A surface that mixes charged side chains, small nonpolar patches and exposed backbone poses a problem of compensation: a binder must replace the hydrogen bonds to water that it displaces while fitting closely against the nonpolar parts. The Asp23/Gls24 family envelope stress response protein from a Thermoleophilaceae bacterium offered such a site, built from helices, strands and loops, and the binder set against it was a nanobody. All structures and outcomes described here came from model predictions, and none from experiment.

Target sequence: MPAKPPSRAAAIARLALDAACAFQGVLGGTSGRGARWKTPDRDGAVLGAIAVARADGRFDVELHLIARPVPLHPLGERIRDRIDRDARKAGVSELVGPIHIAFEDIEEKPRSSASAGRAS

Starting nanobody: QVQLQESGGGLVQAGGSLRLSCTTSGLILSDYVISWFRQAPGEEREFVGAISWSHGFTDYADSVKGRFTISRDNAKNTFYLQMNSLKTEDTAVYYCAARNLLIDPAGRVIRYWGQGTQVTVSS

Residues are numbered sequentially along each chain, not by an antibody scheme. In the starting model, the nanobody's CDR2 lay against the target's helices, while CDR3 paired with the backbone of a strand. Each trial made one substitution in the parent, meaning the best design up to that point.

The first trial, F57V, replaced a CDR2 phenylalanine that rested on the target's Asp18, Ala19 and Asp86. Versus the parent, the variant was predicted to bind far worse. It could not be placed reliably on the target, probably because valine is too short to span the helical surface covered by the ring.

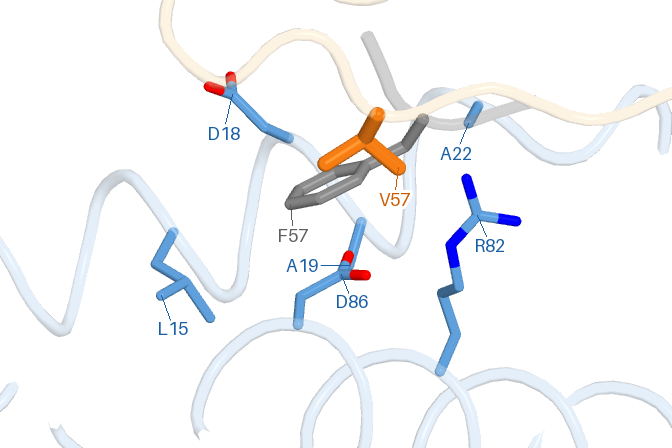
F57V near the target's Asp18, Ala19 and Asp86, with the old side chain in gray, the new one in orange and target residues in blue. The close-ups each come from a single predicted structure, whose polar contacts are dashed; a bond that most other predictions lack is treated as absent in the text.

R99E reversed the charge of a CDR3 arginine that hydrogen-bonded to the target backbone at Cys21 and Leu27. With R99E, the binder was expected to hold the target much less avidly. No dependable binding geometry emerged. Arginine can donate hydrogen bonds to backbone carbonyls and a glutamate carboxylate cannot, which likely accounted for the loss.

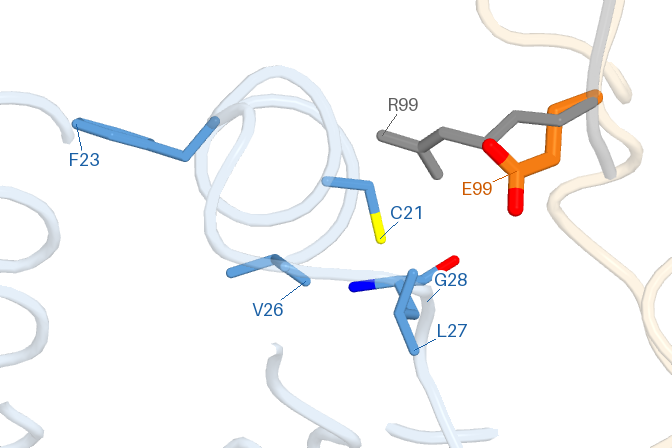
R99E, laid onto the parent's pose, beside the target's Cys21, Val26 and Leu27.

N100S shortened the next CDR3 residue, an asparagine with no persistent target contact. Predicted binding by the variant resembled that of the parent, which was retained. The serine only grazed the target's Leu27, suggesting that neither small polar side chain contributed much.

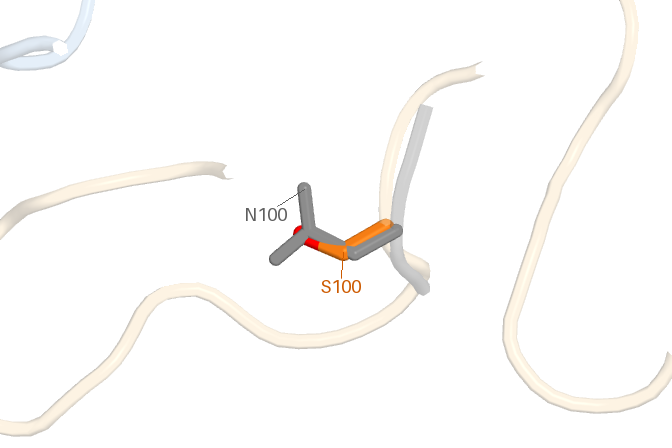
N100S, with no target residue near enough to be drawn.

S30R enlarged a CDR1 serine that just brushed the target's Arg14. As a variant of the parent, S30R was a stronger binder in the model, and it became the new parent. The arginine sat close to Arg14, an arrangement of like charges that would ordinarily be repulsive, so the contacts did not explain the gain.

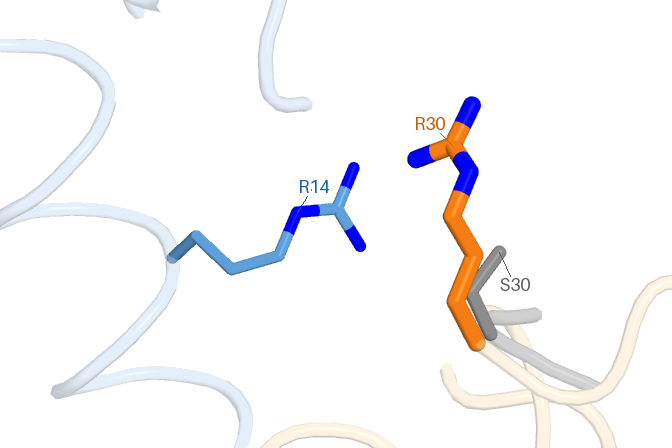
S30R and the target's Arg14.

A50G removed a CDR2 methyl group that lightly touched the target's Ala22. Next to the parent, the variant was computed to bind worse. Glycine kept no lasting contact, and the cost may have come from a small packing gap or a more flexible backbone.

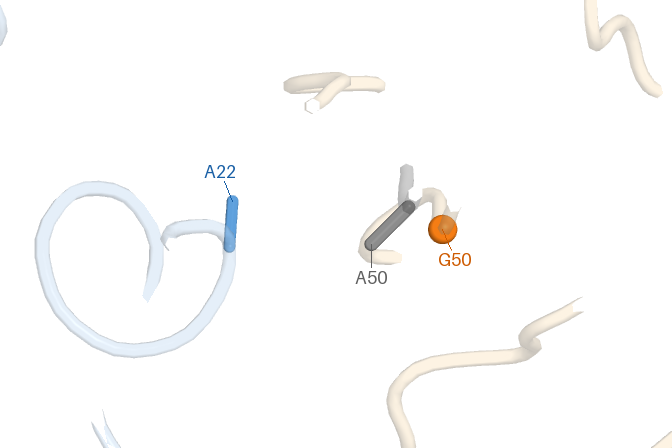
A50G and the target's Ala22.

L101G stripped the side chain from a CDR3 leucine that lay against the target's Cys21 and shared backbone hydrogen bonding with its Gly29. Versus the parent, predicted binding was far worse, and the variant's position on the target became uncertain. Glycine can still make backbone hydrogen bonds, so the leucine presumably mattered by burying nonpolar surface and steadying the loop for pairing.

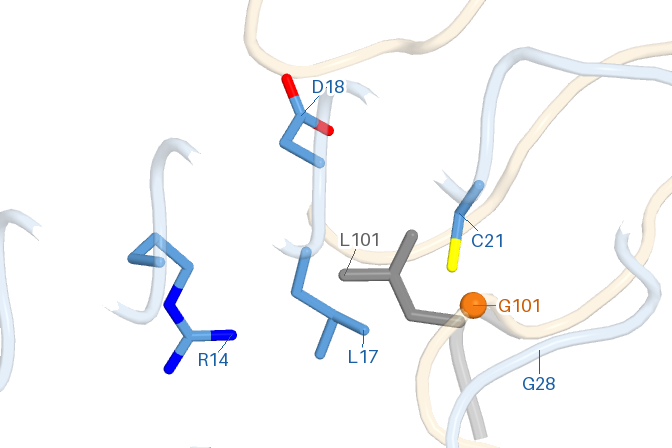
L101G among the target's Leu17, Asp18, Cys21 and Gly28.

R30L exchanged the CDR1 arginine near the target's Arg14 for a nonpolar residue. With R30L, the binder was predicted to engage the target far less avidly. The model found no trustworthy pose, even though the like-charge pairing was gone. Leucine may have been poorly suited to this polar neighborhood.

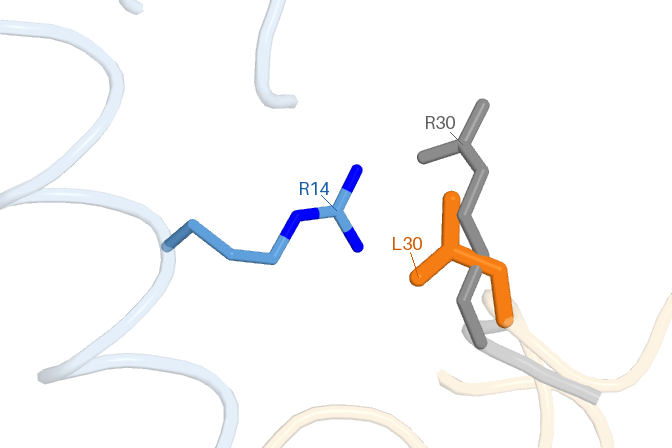
R30L and the target's Arg14.

S52Y put a large ring in place of a CDR2 serine nestled against the target's Asp18. Computed binding by the variant trailed that of the parent by a wide margin. No well-defined complex was obtained, plausibly because a space that fitted serine could not accommodate tyrosine without pushing the helix away.

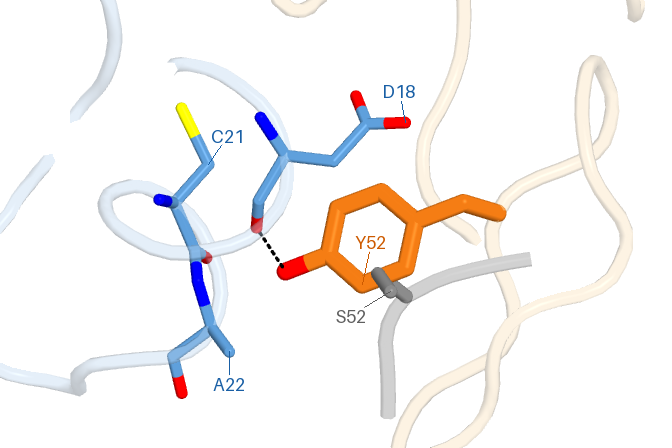
S52Y beside the target's Asp18, Cys21 and Ala22.

Y112M altered a CDR3 tyrosine that, in this parent, only skimmed the target's Ala114. As a variant of the parent, Y112M was predicted to be a much weaker binder. It lacked a credible pose, a result that so slight a contact did not explain. The ring may instead have supported the shape of CDR3.

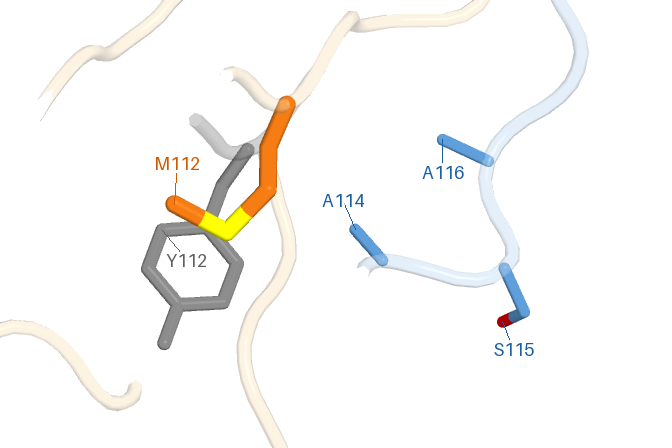
Y112M near the target's Ala114, Ser115 and Ala116.

H55K replaced a CDR2 histidine that leaned on the target's Arg14, Leu15 and Asp18 and hydrogen-bonded to the aspartate. Next to the parent, the variant bound far worse in the prediction and could not be docked with confidence. Lysine might have paired with Asp18, but it probably reproduced the ring's packing poorly while bringing positive charge toward Arg14.

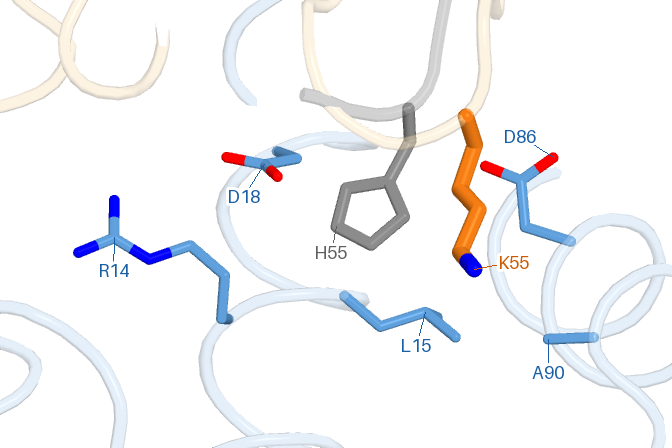
H55K among the target's Arg14, Leu15, Asp18, Asp86 and Ala90.

F57V was then tried in the parent carrying Arg30, where the CDR2 phenylalanine covered the target's Leu15 as well as Asp18, Ala19 and Asp86. Versus that parent, the variant was predicted to bind far worse. Again no reliable pose appeared, supporting the inference that this position needed a broad side chain.

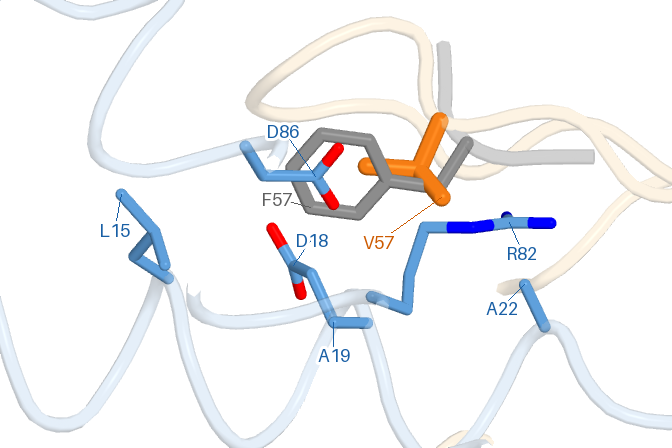
F57V beside the target's Leu15, Asp18, Ala19 and Asp86.

D59Y changed a CDR2 aspartate that touched the target's Phe23 and hydrogen-bonded to the backbone of its Gln24. With D59Y, the binder was expected to hold the target more avidly, and the substitution was carried forward alongside S30R. The pose shifted, and the tyrosine lay on the target's Ala19, Ala22 and Arg82 while hydrogen-bonding to Asp86. The binder's Ser54 gained a backbone hydrogen bond to Asp18, and its Phe57 reached Lys89 and Ala90. In exchange, the binder's Asp31 lost a salt bridge to Arg14, and His55 gave up its contact with Arg14 and its hydrogen bond to Asp18. Tyrosine likely suited this spot by combining a ring for the alanine patch with a donor for the carboxylate, although the wider rearrangement may have contributed.

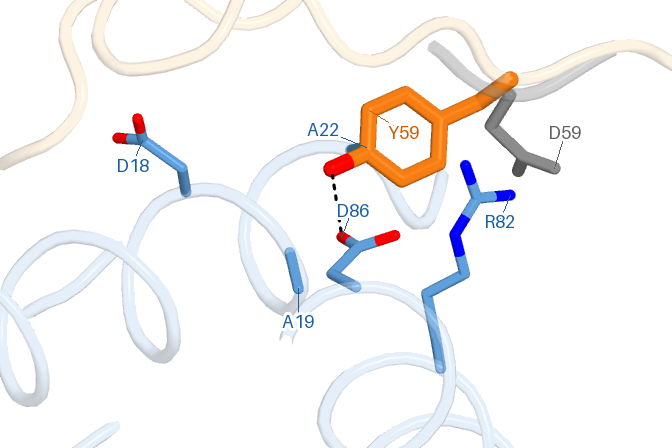
D59Y, with the old binder laid onto the new pose, beside the target's Ala19, Ala22, Arg82 and Asp86.

Y59F removed only the hydroxyl from that tyrosine, the group bonded to the target's Asp86. Predicted binding by the variant fell far behind that of the parent. The ring still covered Ala19, Ala22 and Arg82, but the hydrogen bond was gone. Contacts also shifted in CDR3, where the binder's Arg99 stopped packing against Cys21 and its Arg108 approached the like-charged Arg111 of the target. The comparison suggested that ring packing was insufficient without the hydroxyl.

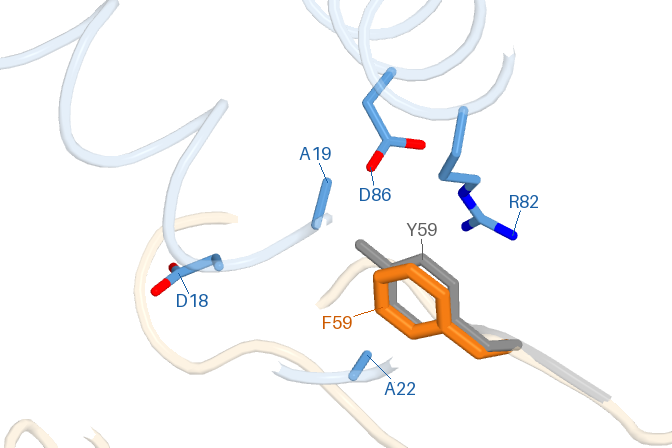
Y59F beside the target's Ala19, Ala22, Arg82 and Asp86.

R30E reversed the charge of the CDR1 arginine, whose backbone now hydrogen-bonded to the target's Arg14. As a variant of the parent, R30E was computed to be a much weaker binder. The backbone bond survived, but no salt bridge appeared, and the binder's Ile103 and Ile110 lost contact with the target's Arg111. Arginine had thus outperformed serine, leucine and glutamate here, for reasons the local contacts left unclear.

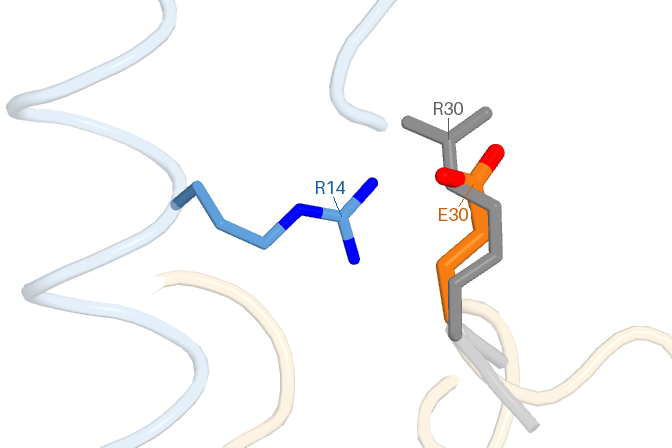
R30E and the target's Arg14.

L102I moved the branch point of a CDR3 side chain that sat on the target's Gly29 and Leu47. Next to the parent, the variant was predicted to bind better, and it was kept. Isoleucine touched the same residues. Elsewhere, the binder's Trp53 gained contact with Arg14, while its Val33 and Arg99 lost packing on Cys21, and its Ile103 on Arg111. These exchanges gave no clear explanation, but a β-branched residue may have favored the extended backbone needed for strand pairing.

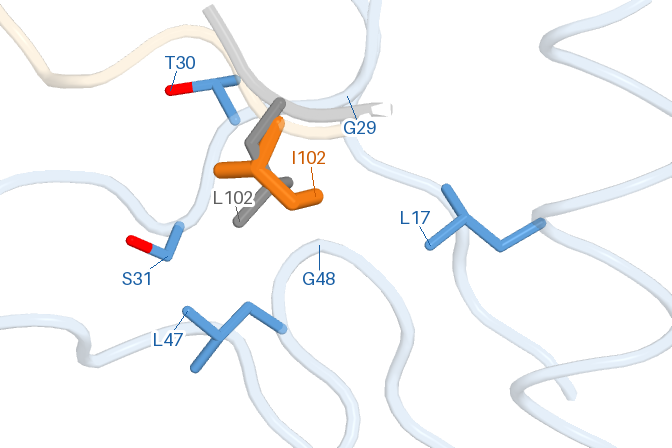
L102I beside the target's Gly29, Thr30 and Leu47.

The best design overall carried S30R, D59Y and L102I. It was predicted to bind far better than the starting nanobody, with a confidently modelled interface.

Final nanobody: QVQLQESGGGLVQAGGSLRLSCTTSGLILRDYVISWFRQAPGEEREFVGAISWSHGFTYYADSVKGRFTISRDNAKNTFYLQMNSLKTEDTAVYYCAARNLIIDPAGRVIRYWGQGTQVTVSS

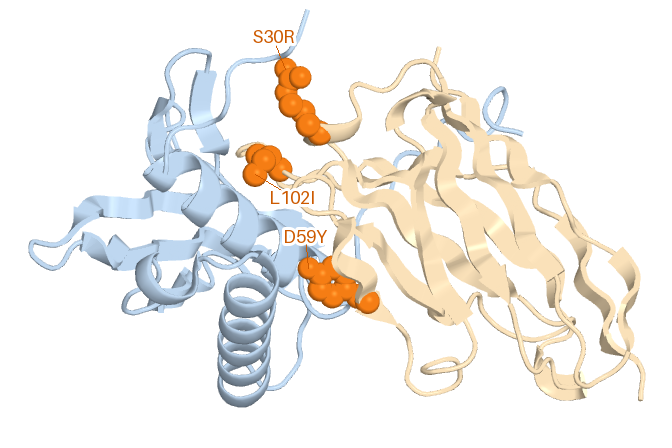
The whole final complex, with the target in pale blue, the binder in pale orange and the side chains that differ from the start as orange spheres.

On the target's helices, the predictions favored aromatic CDR2 residues: Phe57 for broad coverage, His55 for compact packing, and Tyr59 for a ring over Ala19 and Ala22 with a hydroxyl directed at Asp86. They also favored a small serine at binder position 52, against the target's Asp18, and alanine over glycine at 50. Along the strand, they favored a hydrogen-bond donor, Arg99, for the target's backbone, followed by the nonpolar Leu101, Ile102 and Ile103, with the backbone at 101 and 103 paired to the target's Gly29. The binder's Arg30 and Tyr112 were preferred for less evident reasons, while position 100 accepted asparagine or serine. The changes to avoid, by these predictions, were shrinking 57 or 101, crowding 52, removing the hydroxyl at 59, replacing the ring at 55 or 112 with a flexible chain, and placing glutamate at 99 or either glutamate or leucine at 30.